Designing a nanobody against NifB

A surface that mixes exposed hydrophobic groups with positive charges poses a double problem: a binder must cover the former without burying the latter unpaired. The site considered here lies on bacterial NifB, a protein of FeMo cofactor biosynthesis. It offers a strand with histidine and isoleucine, a run of prolines leading into a tryptophan, and several lysine and arginine side chains. Every structure and every effect of a sequence change below is computed, and none is measured.

Target sequence: MKVAFATQDLRRVDAHFGWAKNIAIYDVAPSGHVFLKAVEFEGDLKEDGDDDKLAPKIEAIKDCAILYVAAIGGAGAARVVANNIHPIKVNKPENILALLEKLERVLKGTPPPWLRKALAKDQRRTFEFDE

Starting nanobody: QVQLQESGGGLVQAGGSLRLSCAASGTIDSRSDMGWYRQAPGKEREFVAAIDSGGSPDYADSVKGRFTISRDNAKNTVYLQMNSLKPEDTAVYYCAVDRPGAFDIDELAYWGQGTQVTVSS

Modelled complex:
Amino acid sequence: MKVAFATQDLRRVDAHFGWAKNIAIYDVAPSGHVFLKAVEFEGDLKEDGDDDKLAPKIEAIKDCAILYVAAIGGAGAARVVANNIHPIKVNKPENILALLEKLERVLKGTPPPWLRKALAKDQRRTFEFDE
Amino acid sequence: QVQLQESGGGLVQAGGSLRLSCAASGTIDSRSDMGWYRQAPGKEREFVAAIDSGGSPDYADSVKGRFTISRDNAKNTVYLQMNSLKPEDTAVYYCAVDRPGAFDIDELAYWGQGTQVTVSS
């Protein structure tokens, strides 16, 4: 399954979703993880609030199951959830690799119903049925 | 906050039936999936069945055709009808309800305290 991290430095979840310079995306399974890509955004540096600055970020993560953030606004969280993405807010800057290890342990155990469904969906080629 | 209470467990002869219920107290997100898990002594907890908010069920291979999951969204309750019970079904059965918008990976679901099901030969 794909997991997204809002990050400034590509090492830690330290960014508000709306102002993140980067979103790092990993593929995660019970067996381990693989870095897929980092998507860069200029929104933090040039945002004046007149355009929908969340739309490019939502598009970048639309096939992810989880989004780790340091912060997220109510409207942003609602849009993320509407795309079947589970936002997780960290209480302090957390190392991405440490969060991946934690997630791998959950996946090896008995993941809850939603997470189990997200893992099963990723194992099938069903992009024509994602809606 | 949500608390889950399972009921309907007990002792039954092989080939018999039981119906488990799990009632959630408090407000559940309308998108939450609900499910049943079980743990036999000395074994890891395993998946039994889940049902999404639209009523679409999913089953472990070991229970397909014998168990039926259902939910009543008005009562925030999930049920497990267990037919043709086998001694291998003996376990503590746990209810789980997804927690969308959790703040930690360890908080992705609410879990019940469990109900004992014992199937005698």

Residues are numbered sequentially along each chain, without an antibody numbering scheme. At the start, the binder's CDR3 loop lies against the target's strand from His86 to Lys89, the helix bearing Lys102, and Pro112 to Trp114. Binder framework residues reach the target's Thr110 and neighbouring residues, while aspartates in CDR1 and CDR2 pair with its Arg116 and Lys117. Each variant carries swaps in the binder and is compared with the current lead, initially this starting design.

1. The double swap p.Pro100Leu/p.Phe103Met likely makes the nanobody a tighter binder than the starting design. Both positions are in CDR3. Residue 100 only grazes the target's His86, before and after. Phe103 rests on the target's Lys89, whereas Met103 also reaches Ile72 and Pro87 and forms a backbone-to-backbone hydrogen bond with Lys89. Binder Ile105 loses contact with target Val106. Flexible methionine may let the loop settle against the strand, although the swaps cannot be credited separately. Both enter the current lead.

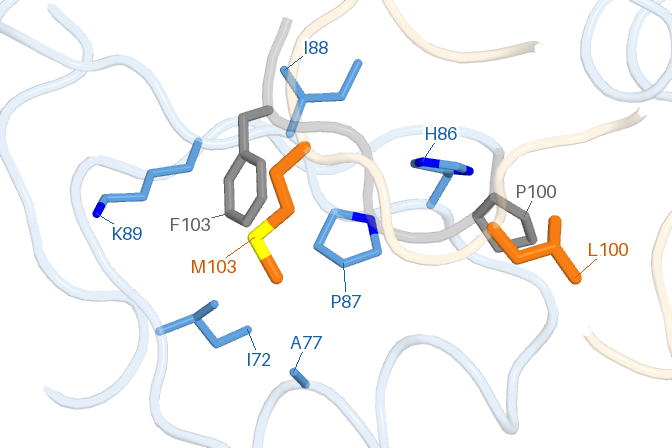
The p.Pro100Leu/p.Phe103Met swaps, with old side chains in gray, new ones in orange, and target residues including Ile72, His86, Pro87 and Lys89 in blue. These views use one predicted model apiece and draw its polar contacts as dashes; the text counts only contacts that most of the models share.

2. The predicted outcome of p.Asp33Leu for engagement of the target is essentially no change. In CDR1, Asp33 forms a salt bridge with the target's Lys117; leucine instead lies against Pro113 and Lys117. Nonpolar contact seems to compensate for the lost charge pair. The lead keeps aspartate.

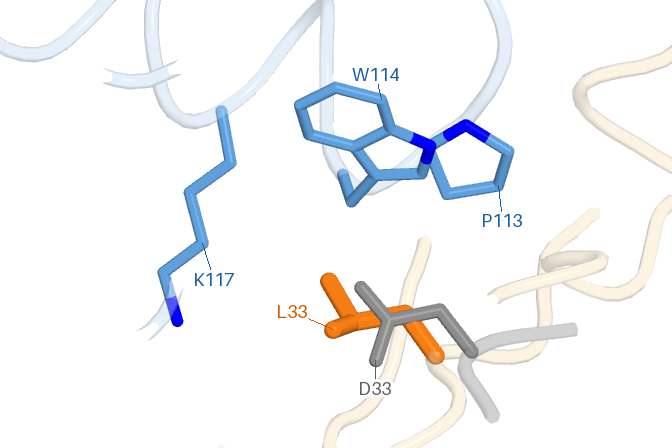
The p.Asp33Leu swap beside target Pro113, Trp114 and Lys117.

3. In the p.Arg31Gly/p.Met103Leu variant, modelled recognition of the target is poorer than in the current lead. Arg31 of CDR1 only brushes the target's Val81, while Met103 fits along Ile72, Pro87 and Lys89. The variant cannot be placed reliably, so its contacts are unknown. Branched leucine may fit the strand less well, but removing the arginine could also be responsible.

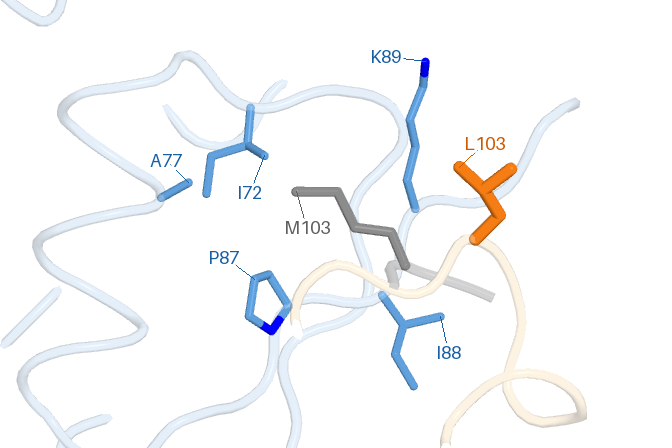
The p.Met103Leu swap near target Ile72, Pro87 and Lys89, with the variant laid onto the earlier design's pose.

4. With p.Leu108Asn, the predicted affinity for the target falls. In the lead, this CDR3 leucine rests against the target's His86 and Trp114; with asparagine, no dependable binding arrangement emerges. An amide of similar size is probably a poor substitute for hydrocarbon against these rings, and leucine stays.

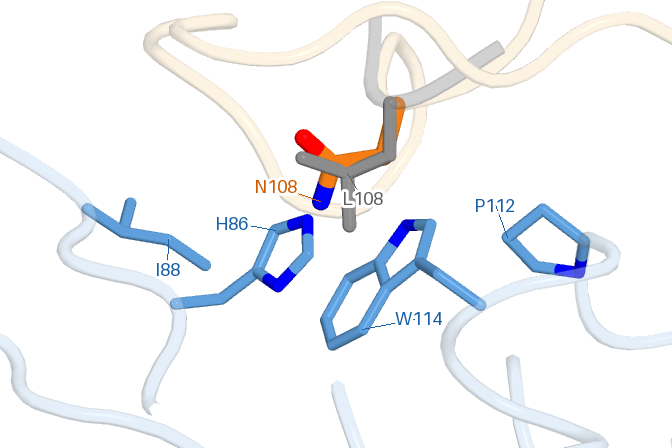
The p.Leu108Asn swap among target His86, Ile88, Pro112 and Trp114.

5. Computed binding by the p.Ala102Ser variant far surpasses that of the current lead. Residue 102 of CDR3 hydrogen-bonds through its backbone to the target's His86 both as alanine and as serine, so the contacts do not explain the gain. The hydroxyl might stabilize the loop's own shape. Ser102 is carried forward.

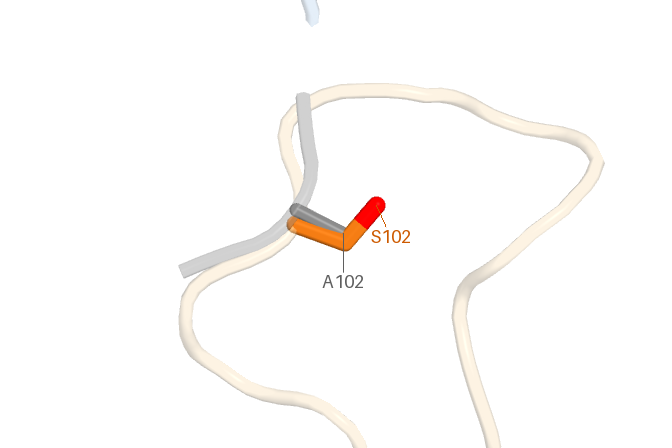
The p.Ala102Ser swap, with no target residue close enough to be drawn.

6. What p.Asp106Asn produces is weaker predicted binding. Asp106 of CDR3 forms a salt bridge with the target's Lys102, whereas asparagine finds no steady partner, and binder Ile105 also loses its contact with that lysine. Since the two side chains are nearly the same shape, charge is probably what holds this part of the loop to the helix. Aspartate stays.

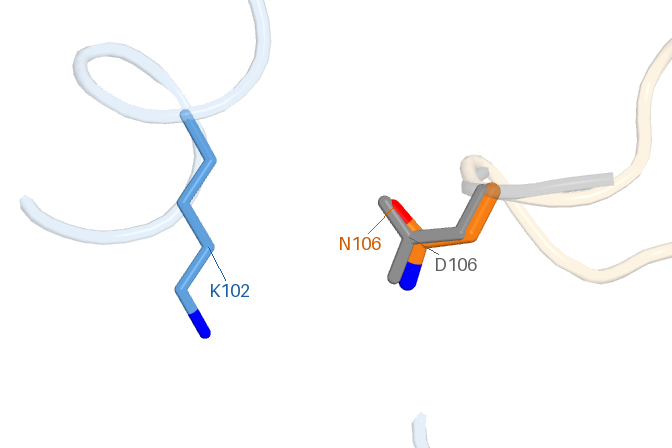
The p.Asp106Asn swap beside target Lys102.

7. The swap p.Asp98Met likely makes the nanobody a much looser binder than the current lead. Asp98, in CDR3, lies against the target's Trp114 and hydrogen-bonds to its backbone. The methionine variant has no trustworthy placement. Backbone NH groups at the start of a helix often lack partners, and a carboxylate can satisfy them in a way that methionine cannot.

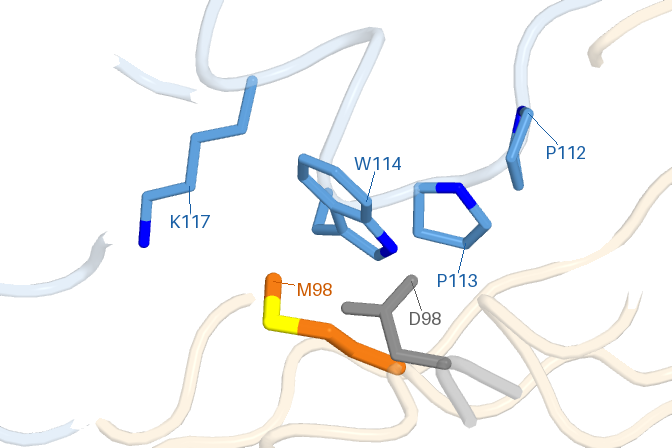
The p.Asp98Met swap near target Pro112, Pro113, Trp114 and Lys117.

8. The outcome of p.Asp33Trp/p.Asp58Tyr for target engagement is a large predicted loss. Asp33 and the CDR2 residue Asp58 pair with the target's Lys117 and Arg116, respectively, and the position of the aromatic variant on the target is uncertain. Variant 2 suggests that the charge at 33 is dispensable, leaving added bulk or the lost bridge to Arg116 as plausible causes.

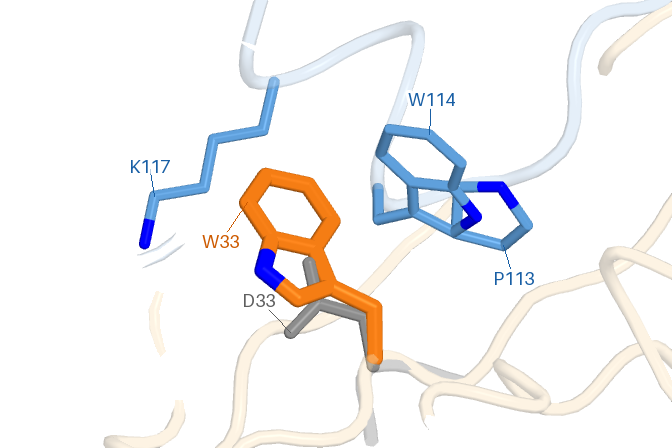
The p.Asp33Trp swap near target Pro113, Trp114 and Lys117.

9. In the p.Asp33Gly variant, predicted recognition of the target improves over the current lead. Glycine gives up the salt bridge to the target's Lys117 and only skims Pro113. That proline now meets Ala50 of the binder's CDR2 and no longer meets framework Tyr37. Removing the side chain may permit a slightly different seating or backbone shape. Gly33 joins the lead.

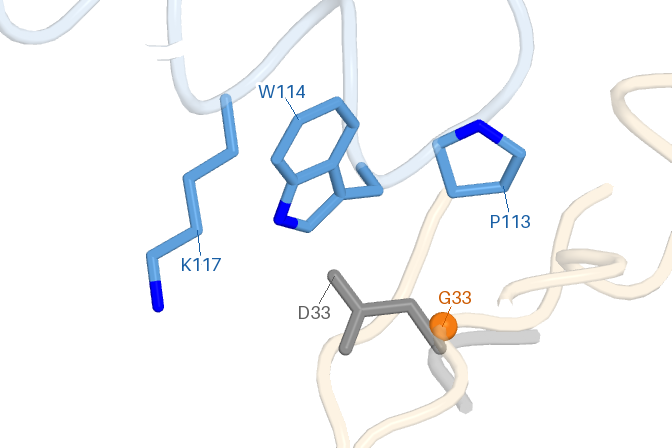
The p.Asp33Gly swap facing target Pro113, Trp114 and Lys117.

10. With p.Arg31Pro/p.Arg99Ser, modelled affinity falls steeply. In the current lead, Arg31 hydrogen-bonds to the backbone of the target's Val81, and Arg99 of CDR3 lightly touches His86. No reliable complex is obtained for the variant. Proline cannot donate a hydrogen bond and may distort CDR1, but the loss cannot be assigned to either swap alone.

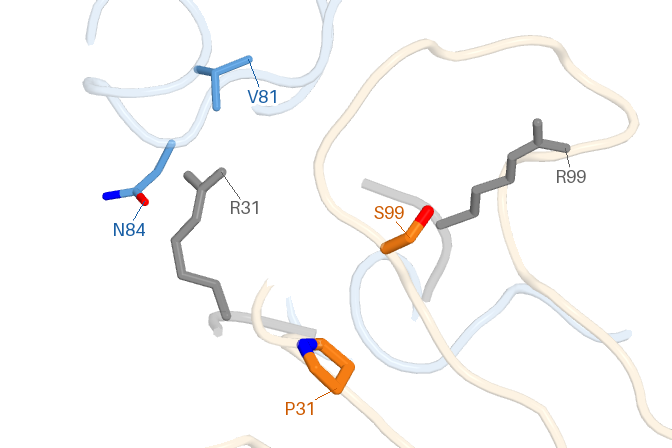
The p.Arg31Pro/p.Arg99Ser swaps with target Val81 and Asn84, the variant laid onto the earlier design's pose.

11. Predicted binding by the p.Asp58Glu variant resembles that of the current lead. Glutamate preserves the salt bridge to the target's Arg116, and binder Leu108 picks up contact with Trp114. The long, flexible arginine can presumably accommodate either acid. The lead retains Asp58.

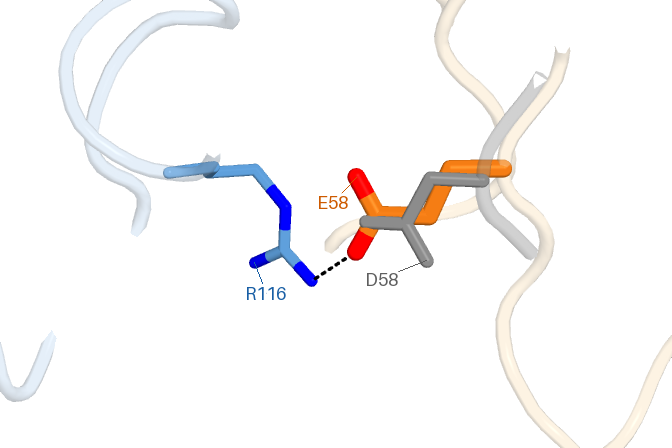
The p.Asp58Glu swap beside target Arg116.

12. What p.Gly33Ala produces is far weaker computed binding. Alanine, like glycine, makes only glancing contact with the target's Pro113, and binder Tyr37 regains its contact with that proline. These contacts do not account for so large a loss. The larger aspartate and leucine performed alike earlier, so a simple size rule is doubtful; glycine's backbone freedom may be what counts.

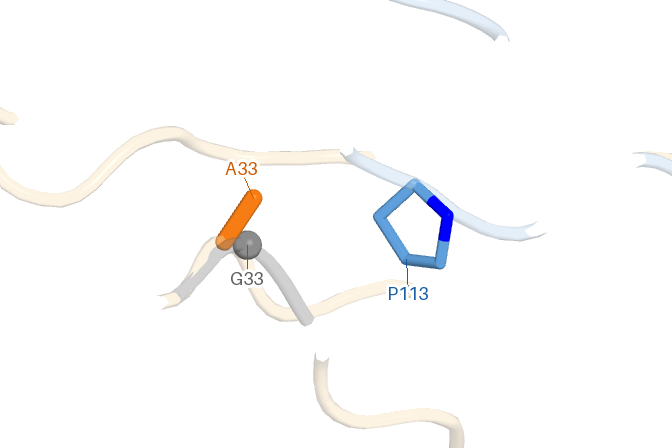
The p.Gly33Ala swap next to target Pro113.

13. The pair p.Ser102Ala/p.Met103Phe likely makes the nanobody a far looser binder. Both swaps restore starting residues. Ala102 lacks the hydrogen bond to the target's His86 and just grazes Ile88. Phe103 keeps only a faint touch on Lys89, losing the backbone bond and methionine's contacts with Ile72, Pro87 and Ile88. Elsewhere, binder Leu100 shifts from target Trp114 to His86 as Leu108 gains Trp114, Ile105 leaves target Ile88, and Asp106 loses its salt bridge. Much of CDR3 appears to be displaced. Alanine supported the His86 bond beside Met103, which suggests that these neighbours act together.

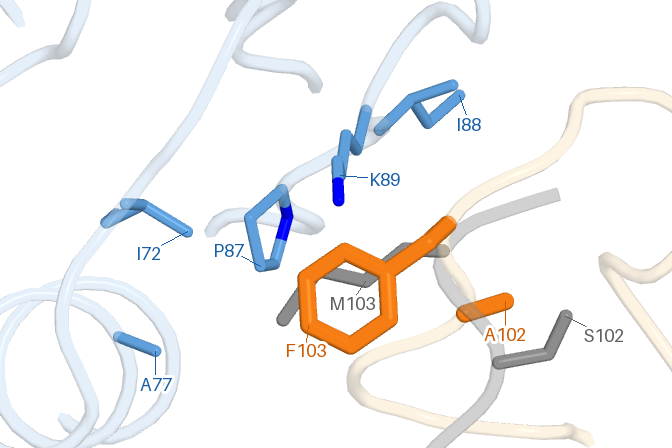
The p.Ser102Ala/p.Met103Phe swaps near target Ile72, Pro87, Ile88 and Lys89.

14. For engagement of the target, the predicted outcome of p.Gly33Ile/p.Gly35Ile is a severe loss. Both CDR1 glycines sit at the edge of contact with the target's Pro113, and the variant finds no well-defined place on the target. Branched side chains could crowd the proline or strain the binder. Since alanine at 33 is already costly, this says little about position 35 alone.

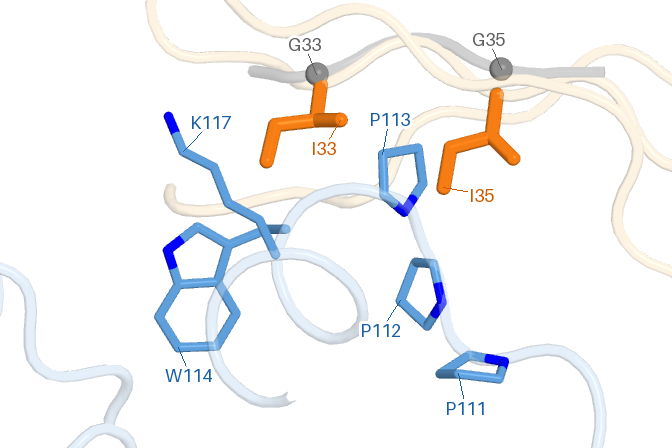
The p.Gly33Ile/p.Gly35Ile swaps near target Pro111 to Trp114 and Lys117, with the variant laid onto the earlier design's pose.

15. In the p.Ala50Met/p.Met103Leu variant, modelled recognition is much poorer than in the current lead. Met50 touches the target's Pro113, as alanine does. Leu103 keeps Pro87, Lys89 and the backbone hydrogen bond but no longer reaches Ile72 or Ile88. Binder Asp58 loses its bridge to target Arg116, while Leu108 gains contact with Trp114. Leucine's shorter reach would fit variant 3 as well, though bulk at 50 may also shift the binder.

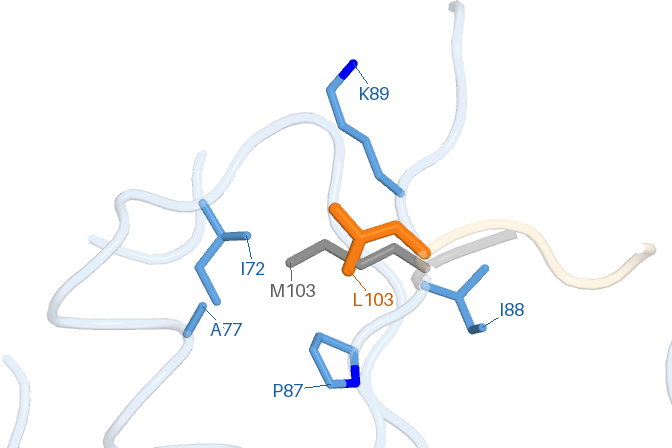
The p.Met103Leu swap among target Ile72, Pro87, Ile88 and Lys89.

16. With p.Asp98Ser, predicted affinity drops sharply. In the lead, Asp98 lies against the target's Pro113 and Trp114 and bonds to the Trp114 backbone; the serine variant yields no credible arrangement. Taken with methionine, this suggests that neither a nonpolar chain nor a short, neutral hydroxyl can replace the carboxylate.

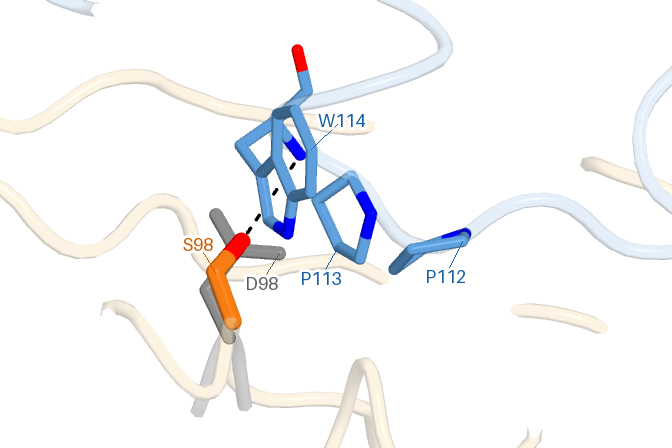
The p.Asp98Ser swap near target Pro112, Pro113 and Trp114.

17. Computed binding by the p.Gly35Ile/p.Asp98Asn variant trails far behind the current lead. The swaps add bulk beside the target's Pro113 and neutralize the partner of the Trp114 backbone, and the resulting complex is too uncertain to read. A need for charge at 98 would fit all the replacements tried there, but Ile35 could equally cause this loss.

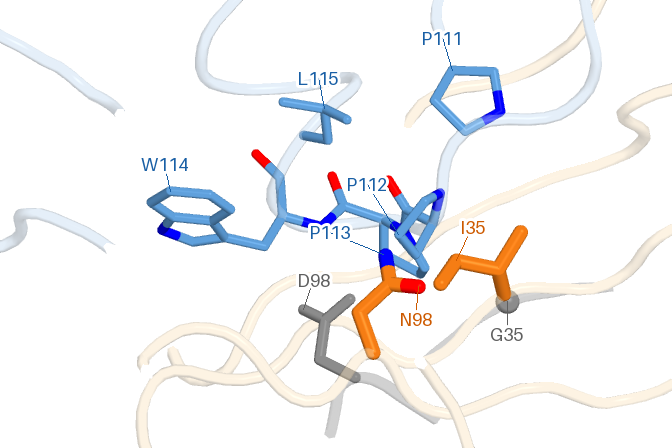
The p.Gly35Ile/p.Asp98Asn swaps near target Pro111 to Leu115, with the variant laid onto the earlier design's pose.

The best design overall is variant 9, which carries p.Asp33Gly/p.Pro100Leu/p.Ala102Ser/p.Phe103Met. It is predicted to bind far better than the starting nanobody, and its interface is modelled with confidence.

Final sequence: QVQLQESGGGLVQAGGSLRLSCAASGTIDSRSGMGWYRQAPGKEREFVAAIDSGGSPDYADSVKGRFTISRDNAKNTVYLQMNSLKPEDTAVYYCAVDRLGSMDIDELAYWGQGTQVTVSS

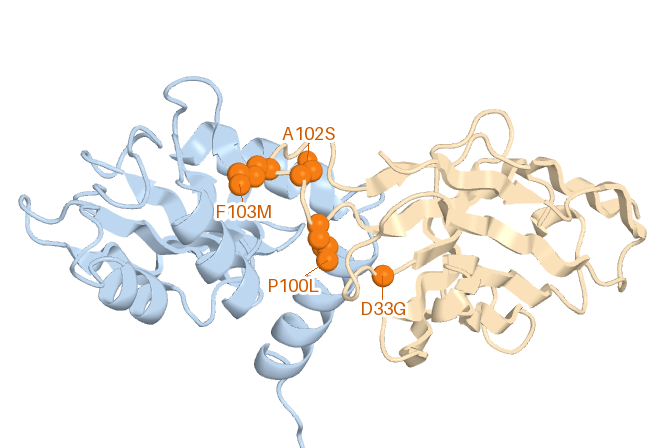
The whole final complex, with the target in pale blue, the binder in pale orange, and side chains that differ from the start as orange spheres.

The predictions favor a binder whose CDR3 follows the target's strand closely, with Ser102 and Met103 making backbone hydrogen bonds to His86 and Lys89, and the methionine reaching Ile72, Pro87 and Ile88. Hydrophobic side chains suit the adjoining surface: binder Leu108 covers target His86 and Pro112, Leu100 meets Trp114, and Ile105 meets Ile88, although only 108 was tested alone.

They also favor well-placed acids on the binder: aspartate at 98 for the target's Trp114 backbone, aspartate at 106 for its Lys102, and aspartate or glutamate at 58 for its Arg116. Target Lys117 remains paired with binder Asp52, so position 33 can be glycine, the best residue tried there. Binder Arg31 bonds to the target's Val81 backbone, and framework Tyr37, Arg45 and Phe47 complete the interface, though none was varied alone.

The changes the predictions disfavor are removing the charge at binder positions 98 or 106, putting asparagine at 108, and returning to alanine at 33 or 102. Less certainly, because the evidence comes from paired swaps, they argue against leucine or phenylalanine at 103 and against added bulk at 35 or 50, where the binder faces the target's Pro113.